# Tuning an antibody against the antitoxin HicB

The surface this antibody covers on HicB, an antitoxin from Peptoniphilaceae, spans several beta strands, the loops beside them and one face of a helix. It mixes aromatic and aliphatic side chains with many acidic ones. The binder is an Fv, made of a heavy variable domain (VH) and a light one (VL).

Target sequence, possibly one domain of the protein: MKYLKHNGYIGDINFSEEDNLYYGKIQGIYAIVAYDGKNLEELKEDFKEAIKSYEEDFETEKAIKSFDDALVV

Starting Fv: VH: EVQLVQSGAEVKKPGSSVKVSCKASGYTFRDHAISWVRQAPGQGLEWMGEIIPKYGRTYYAQKFQGRVTITADESTSTAYMELSSLRSEDTAVYYCARALRYVLFNLEYWGQGTLVTVSS VL: NFMLTQPHSVSESPGKTVTISCTRSSGDMNPNLVQWYQQRPGSAPTTVIYRGNKRPSGVPDRFSGSIDSSSNSASLTISGLKTEDEADYYCQSVDQSLNSLVFGGGTKLTVL

Predicted starting complex, target first:
């Protein structure tokens, strides 16, 4: 899987050699919302929690509209 | 109540290192990035780097790459910034600041600042 | 990367309205990545506006933020100006390509 998907959000998947850590950012939104994990399973859980936090901090309608414009790969 | 309490002022000699601490309270430490920002006397704010405490992922400003190390200790809810090879130009007040939950680079709460003086 | 340009100083009388500009040199200003900080002399900065136009709890509603896409700038507006508003004000945004914070040079507000 090249991208994470949850609740209509898309996130990328990267690996940092320096930090020995998976990481990514939510795509198609105007904020920089980052998540990470020691393995892909932890990465997926952190991605879900980041989405929950983003919705609490930003107006849901703005986030949904921005996500609908996101490029899905 | 969110609080960021920094270590006390330090006087350092050129060529040495300084390590400033930032103890956080009033929130879930691992979920919020901590930025470090400095301000030389009479000057503006200058961003140094940011850490996400959960797994220690860091971002550094290009200017400080190789001289700054930012760390976090979840067990004590404390972030650290260490600046090496100190020069007189590094004399500044050093601030830690907490970002929004999972949102990088959006600073909400600031520590009180730590004066680091570098002199011969 | 880009620069954020602010006027070096602005002044205005108590009770009046002042606007401090912050112009981005390249790339579009993203309102969700714009913050404003107030710094009184000898004190740590405090956030007065985040995400372009939102106020943290405890910040008076006479502080407001806006984005003007035609001039590629953000503005901090302080109405009903008080002597306690005399401070330095910094805008801040993010260079998404470098994953780094960018501060404006700061504006000294004098309340006459």
């Amino acid at each position: 899987m090249k991208y994470l998907k949850h609740n209509g959000y898309i996130g990328d998947i990267n690996f940092s050699e320096e930090d020995n850590l998976y990481y990514g950012k939510i795509q198609g939104i105007y904020a920089i919302v980052a998540y990470d994990g020691k393995n892909l399973e932890e990465l997926k859980e952190d991605f879900k929690e980041a989405i929950k936090s983003y919705e609490e901090d930003f107006e849901t309608e703005k986030a949904i509209k921005s996500f609908d414009d996101a490029l899905v790969v | 109540e969110v609080q960021l309490v920094q270590s006390g002022a330090e006087v350092k000699k050129p060529g040495s290192s300084v390590k400033v601490s930032c103890k956080a309270s009033g929130y879930t430490f691992r979920d919020h990035a901590i930025s470090w920002v400095r301000q030389a006397p009479g000057q503006g704010l200058e961003w140094m780097g940011e850490i996400i405490p959960k797994y220690g992922r860091t971002y550094y400003a290009q200017k400080f790459q190789g001289r700054v190390t930012i760390t976090a200790d979840e067990s004590t809810s404390t972030a650290y910034m260490e600046l090496s090879s100190l020069r007189s130009e590094d004399t500044a007040v050093y601030y830690c600041a907490r970002a929004l939950r999972y949102v990088l680079f959006n600073l909400e709460y600031w520590g009180q600042g730590t004066l680091v003086t570098v002199s011969s | 990367n880009f620069m954020l340009t602010q006027p070096h100083s602005v002044s205005e009388s108590p009770g009046k309205t002042v606007t401090i500009s912050c112009t981005r040199s390249s790339g579009d200003m993203n309102p969700n990545l714009v913050q404003w900080y107030q710094q009184r002399p000898g004190s740590a900065p405090t956030t007065v506006i985040y995400r372009g136009n939102k106020r943290p709890s405890g910040v008076p509603d006479r502080f407001s933020g806006s984005i003007d896409s035609s001039s590629n700038s953000a503005s901090l507006t302080i109405s009903g100006l008080k002597t306690e508003d005399e401070a330095d004000y910094y805008c801040q945004s993010v260079d998404q390509s470098l994953n780094s914070l960018v501060f404006g040079g700061g504006t000294k507000l004098t309340v006459l």

All structures and binding effects here are computed estimates that experiments would have to confirm. Numbering runs sequentially along each chain rather than following an antibody scheme. Binder residues carry a VH or VL label, and unlabelled residues belong to HicB.

At the start, CDR-H3 lies against a target strand, with VH Y102 and VH L104 making backbone hydrogen bonds to A34 and I32, respectively. CDR-H2 covers the area around L21 and D36, while the VL loops reach K25, Y30, I32 and F58. Each candidate adds one mutation to the parent, meaning the best design so far.

## VL L to T at position 33

With L changed to T at position 33 in CDR-L1, predicted binding strengthens, and this candidate becomes the parent.

The leucine only grazes Y30, A31 and I32, whereas the smaller threonine settles against Y30. Nearby, VL D28 gains a hydrogen bond to Y30, and VL Q96 forms hydrogen bonds with K25 and the I29 backbone. In exchange, VH R101 loses its bonds to E49 and S53, and VL N32 leaves Y30. A smaller residue may let the VL loops seat more closely.

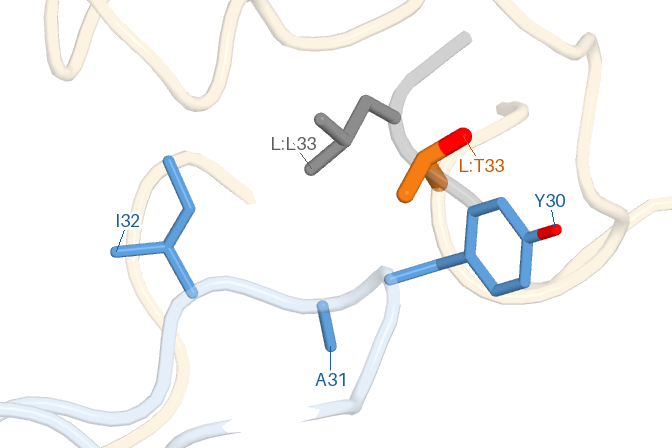
VL L to T at position 33, with the old side chain in gray, the new one in orange and target residues Y30, A31 and I32 in blue. The close-ups each come from a single predicted structure, whose polar contacts are dashed; a bond that most other predictions lack is treated as absent in the text.

## VH L to R at position 100

The predicted result of L to R at position 100 in CDR-H3 is a loss of binding, so the parent stays.

Leucine rests against the ring of F58. Arginine instead makes a salt bridge with E56 and a hydrogen bond to the S53 backbone, while VH V103 loses F58 and VL R51 loses D57. The new polar contacts apparently do not repay the disruption around F58.

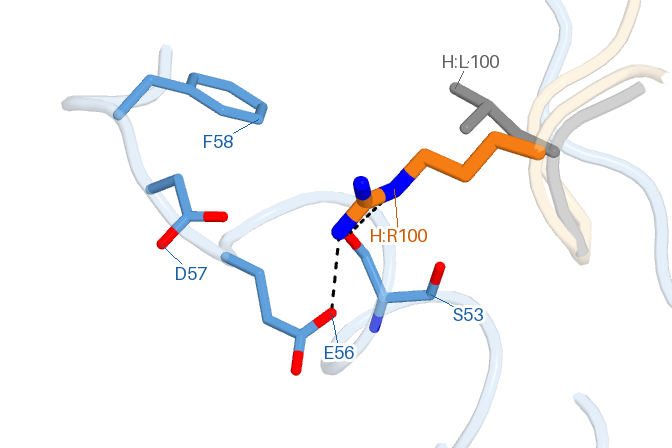
VH L to R at position 100, beside S53, E56, D57 and F58.

## VL V to Y at position 94

In the model, V to Y at position 94 in CDR-L3 moves binding sharply downward, and the mutation is dropped.

Valine makes a compact hydrophobic contact with I32. The tyrosine candidate cannot be placed reliably on the target, so its contacts are unknown. A plausible reading is that the ring is too big for the space beside I32.

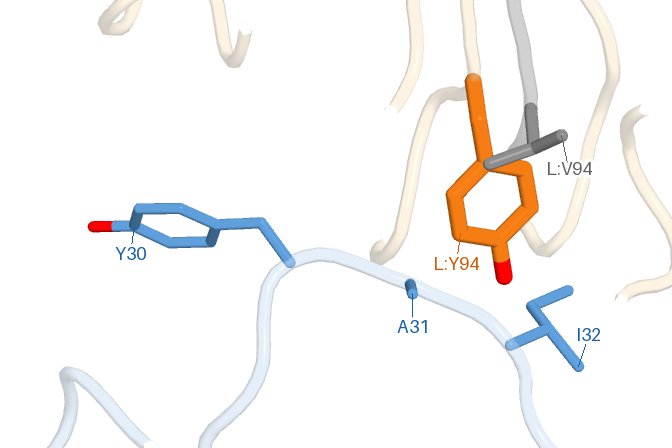
VL V to Y at position 94, near Y30, A31 and I32.

## VH L to N at position 104

Carrying L to N at position 104 in CDR-H3, the antibody is expected to bind far more weakly than the parent. Leucine stays.

VH L104 pairs its backbone with that of I32 and lays its side chain over I32 and A34. No dependable complex emerges with asparagine. Although similar in size, it is polar, and its amide would probably shed water without finding partners on this nonpolar patch.

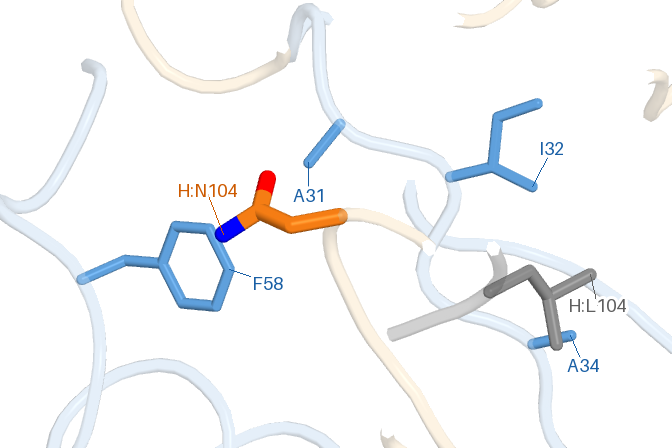
VH L to N at position 104, laid onto the parent's pose, with A31, I32, A34 and F58.

## VH V to M at position 103

When V becomes M at position 103 in CDR-H3, modelled binding weakens greatly, and the parent is unchanged.

Valine touches F58, while the longer methionine reaches Y54. VL K54 picks up D57, but VH L100 comes off F58, and the hydrogen bonds from VL D28 to Y30 and from VL R51 to the D57 backbone disappear. Fitting the extra length seems to unsettle both chains.

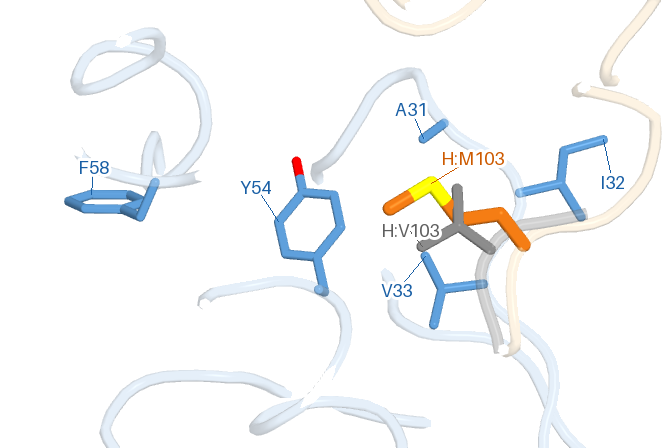
VH V to M at position 103, among A31, I32, V33, Y54 and F58.

## VL Q to E at position 96

The computed call for Q to E at position 96 in CDR-L3 is a loss, so glutamine remains.

VL Q96 hydrogen bonds to the backbone of I29 and Y30, uses its own backbone to engage K25, and leans on Y30 and I32. Glutamate keeps only the I32 contact. VL N30 gains a bond to the Y30 backbone, but VL D28 and VL T33 lose contacts with that tyrosine. Glutamate has nearly the same shape as glutamine, yet its side chain cannot donate hydrogen bonds, which likely matters beside backbone carbonyls.

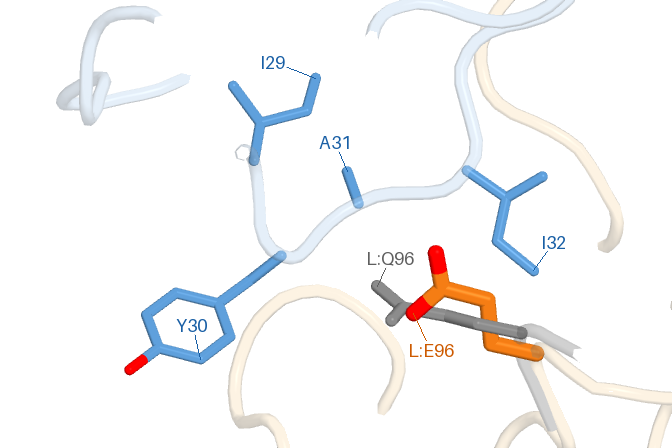
VL Q to E at position 96, next to I29, Y30, A31 and I32.

## VH Y to L at position 102

Predicted binding falls steeply after Y to L at position 102 in CDR-H3, and the candidate is set aside.

The tyrosine lies along the helix at D46, E49, A50 and S53, hydrogen bonds to D46, and pairs its backbone with A34. With leucine, the model finds no convincing bound arrangement. Leucine offers neither a broad ring nor a hydroxyl, and either absence could be responsible.

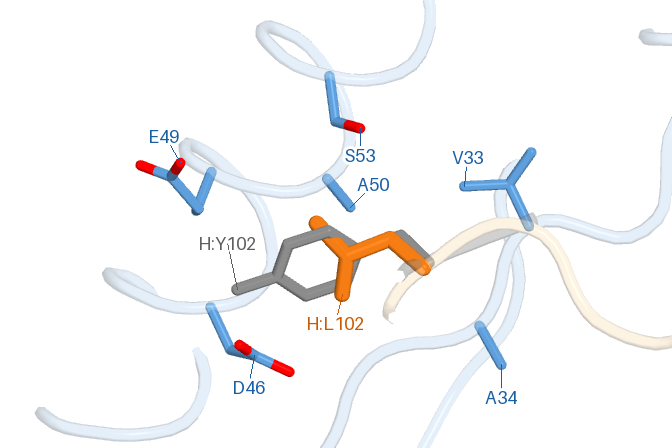
VH Y to L at position 102, with V33, A34, D46, E49, A50 and S53.

## VH V to E at position 103

With V to E at position 103 in CDR-H3, the candidate is predicted to be a weaker binder than the parent, which keeps its place.

Glutamate trades valine's F58 contact for A31 and Y54, without forming a salt bridge. VH L100 also loses F58, and VH Y55 loses G37 and its hydrogen bond to E42. An unpaired charge in this largely hydrophobic spot is probably costly, and length may contribute too.

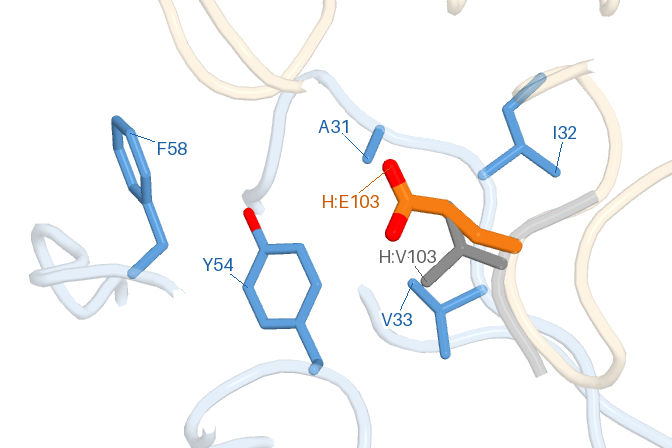
VH V to E at position 103, surrounded by A31, I32, V33, Y54 and F58.

## VH V to P at position 103

Once V is changed to P at position 103, the hold on the target is expected to strengthen. This candidate is the new parent.

Proline keeps F58 and adds A31. VH R101 now forms salt bridges with D36 and D46 and a hydrogen bond to the A34 backbone. Meanwhile, VH K54 gives up D46, VH L100 leaves F58, and VH Y102 loses its backbone pairing with A34. Proline is compact and restricts the backbone, so it may favor a loop shape that presents VH R101 to those acids.

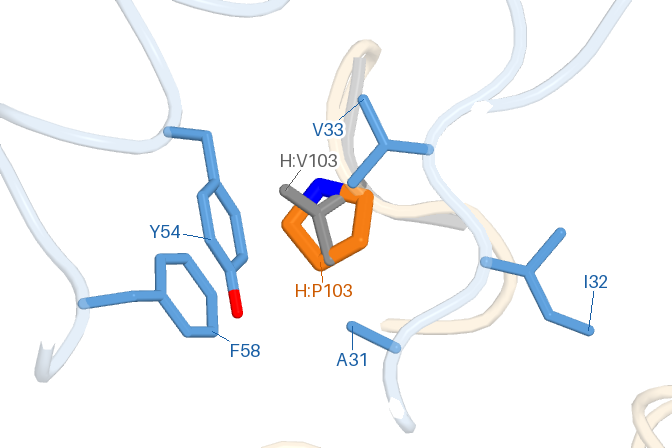
VH V to P at position 103, with A31, I32, V33, Y54 and F58.

## VL Q to R at position 96

For Q to R at position 96 in CDR-L3, the prediction is a large loss of binding. The mutation is discarded.

In this parent, glutamine hydrogen bonds with K25 and the backbone of I29, Y30 and A31. The arginine candidate yields no trustworthy structure of the complex. Arginine can donate hydrogen bonds, but it is longer and would bring positive charge near K25, so it probably cannot reproduce that network.

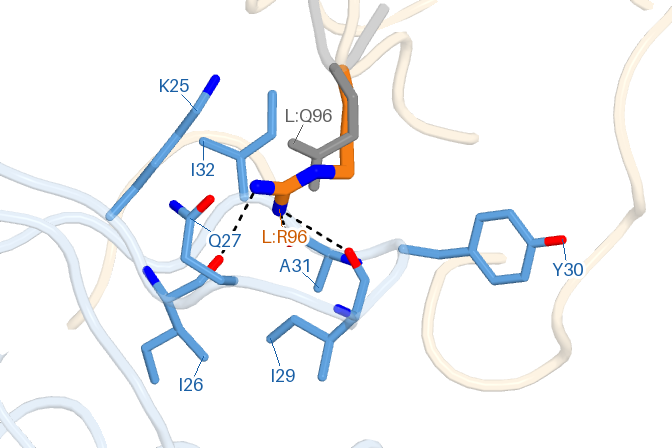
VL Q to R at position 96, near K25, I29, Y30, A31 and I32.

## VL D to G at position 28

Modelled binding moves neither clearly up nor down after D to G at position 28 in CDR-L1. The parent keeps its aspartate.

Aspartate touches Y30 and hydrogen bonds to it, while glycine hardly reaches it. Elsewhere, VL N32 loses F58, and VL R51 swaps its bond to the D57 backbone for a salt bridge with the same residue. Either the aspartate contributes little or these shifts offset one another.

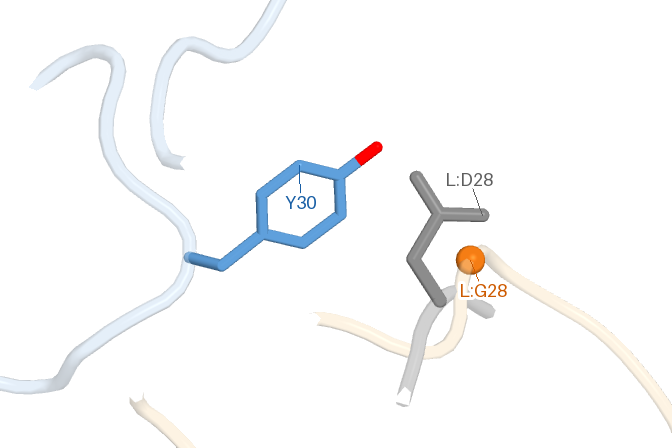
VL D to G at position 28, beside Y30.

## VH Y to D at position 55

A candidate bearing Y to D at position 55 in CDR-H2 is predicted to bind much more weakly than the parent and goes no further.

Tyrosine covers L21, D36, G37 and K38 and hydrogen bonds to E42. With aspartate, the antibody's placement is too uncertain to read contacts from. Repulsion is a reasonable suspect, since the new carboxylate would face D36 and E42.

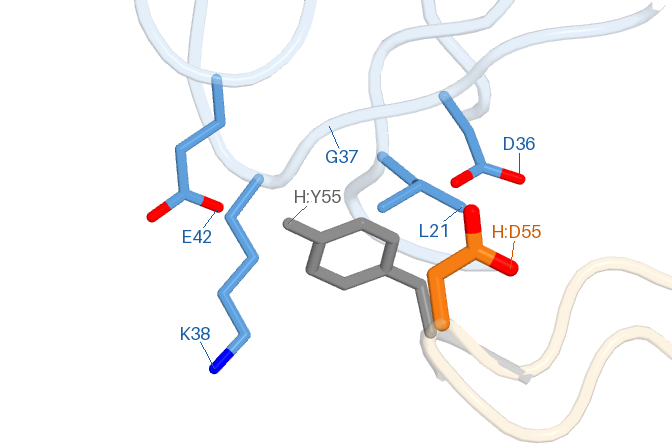
VH Y to D at position 55, laid onto the parent's pose, with L21, D36, G37, K38 and E42.

## VH P to L at position 103

When P gives way to L at position 103 in CDR-H3, computed binding weakens markedly. Proline is retained.

Proline contacts A31 and F58, whereas leucine contacts V33, Y54 and F58. VH K54 and VH R101 gain salt bridges, but VH Y55 loses G37 and E42, and VH R57 leaves L21. These mixed changes do not explain so large a drop on their own. Added bulk and the loss of proline's backbone restraint are possible causes.

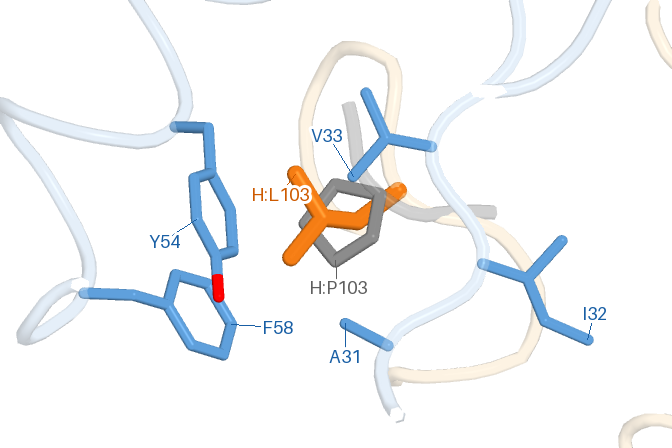
VH P to L at position 103, among A31, I32, V33, Y54 and F58.

## VH Y to S at position 55

The predicted verdict on Y to S at position 55 in CDR-H2 is a gain, and the mutation joins the parent.

Serine gives up the tyrosine's broad packing and its bond to E42, and hydrogen bonds to D36 instead. The ring therefore appears dispensable despite all it touches. A small, neutral hydrogen bond donor seems to suit this acidic spot, which supports the idea that aspartate's problem is its charge.

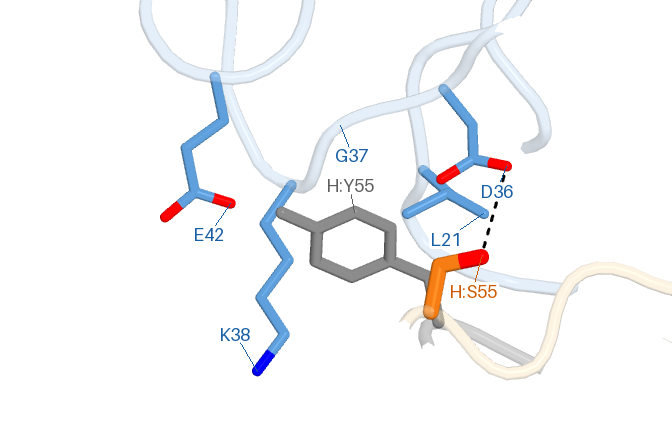
VH Y to S at position 55, beside L21, D36, G37, K38 and E42.

## VL Q to E at position 96, in the current parent

Alongside VH P103 and VH S55, Q to E at position 96 of VL sends predicted binding far below the parent's. Glutamine stays.

Glutamate keeps the I32 contact and the bond from its own backbone to K25, but the side-chain hydrogen bonds to K25 and the I29 to A31 backbone vanish. VL N30 again gains a bond to the Y30 backbone as VL D28 and VL T33 let go of Y30. The penalty may be larger this time because glutamine's network is more extensive in this parent.

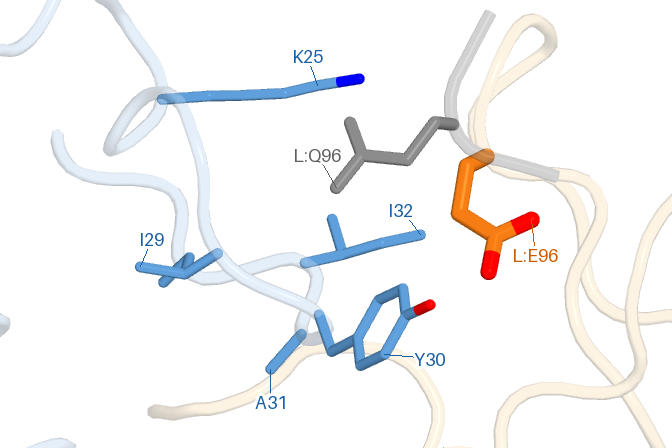
VL Q to E at position 96, with K25, I29, Y30, A31 and I32.

## VH P to E at position 103

Carrying P to E at position 103 in CDR-H3, the antibody is expected to be a far weaker binder than the parent, so proline remains.

Both residues touch A31, and the main difference lies at VH R101. It loses D36, D46 and the A34 backbone and rests against E49, while VH K54 regains D46. This roughly reverses the rearrangement that comes with proline, suggesting that proline works through loop shape. Glutamate's charge may add to the cost.

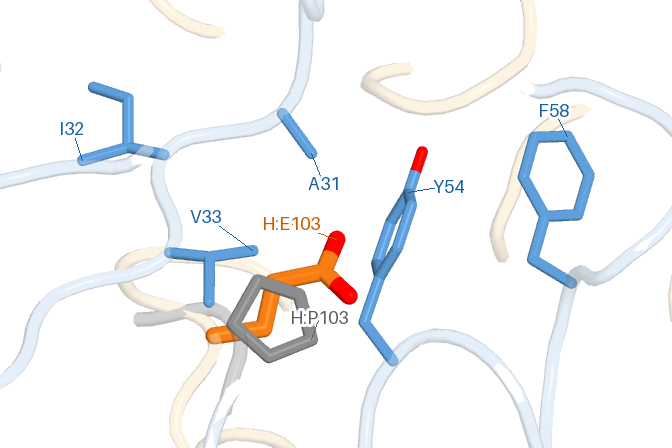
VH P to E at position 103, near A31, I32, V33, Y54 and F58.

## The resulting antibody

The best design combines VL L to T at position 33, VH V to P at position 103 and VH Y to S at position 55. It is predicted to bind far better than the starting Fv, and its interface is modelled with confidence.

Final Fv: VH: EVQLVQSGAEVKKPGSSVKVSCKASGYTFRDHAISWVRQAPGQGLEWMGEIIPKSGRTYYAQKFQGRVTITADESTSTAYMELSSLRSEDTAVYYCARALRYPLFNLEYWGQGTLVTVSS VL: NFMLTQPHSVSESPGKTVTISCTRSSGDMNPNTVQWYQQRPGSAPTTVIYRGNKRPSGVPDRFSGSIDSSSNSASLTISGLKTEDEADYYCQSVDQSLNSLVFGGGTKLTVL

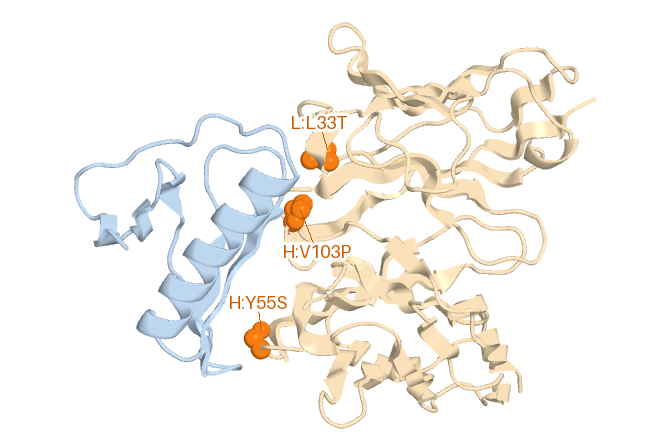
The whole final complex, with HicB in pale blue, the antibody in pale orange and the side chains that differ from the start as orange spheres.

## What HicB wants from a binder

The predictions favor a hydrophobic center over I32 and A34, with leucine at VH 104, supported by VH F105 and a compact valine at VL 94. Against the helix they favor tyrosine at VH 102. VH 103 does best as proline, followed by valine, both short and nonpolar.

Around that center, the preference is for well-matched polar groups. Arginine at VH 101 pairs with D36 and D46, and a small, neutral serine at VH 55 also engages D36. Glutamine at VL 96 supplies an amide for K25 and the I29 to A31 backbone, while threonine at VL 33 fits against Y30. The neighboring contact from VL D28 looks optional.

The models argue against longer side chains at VH 103, a bulky ring at VL 94, a polar amide at VH 104 and trading VH Y102 for leucine. They also disfavor an acid at VH 55, either charge at VL 96, and arginine at VH 100, where a new salt bridge comes at the expense of packing against F58.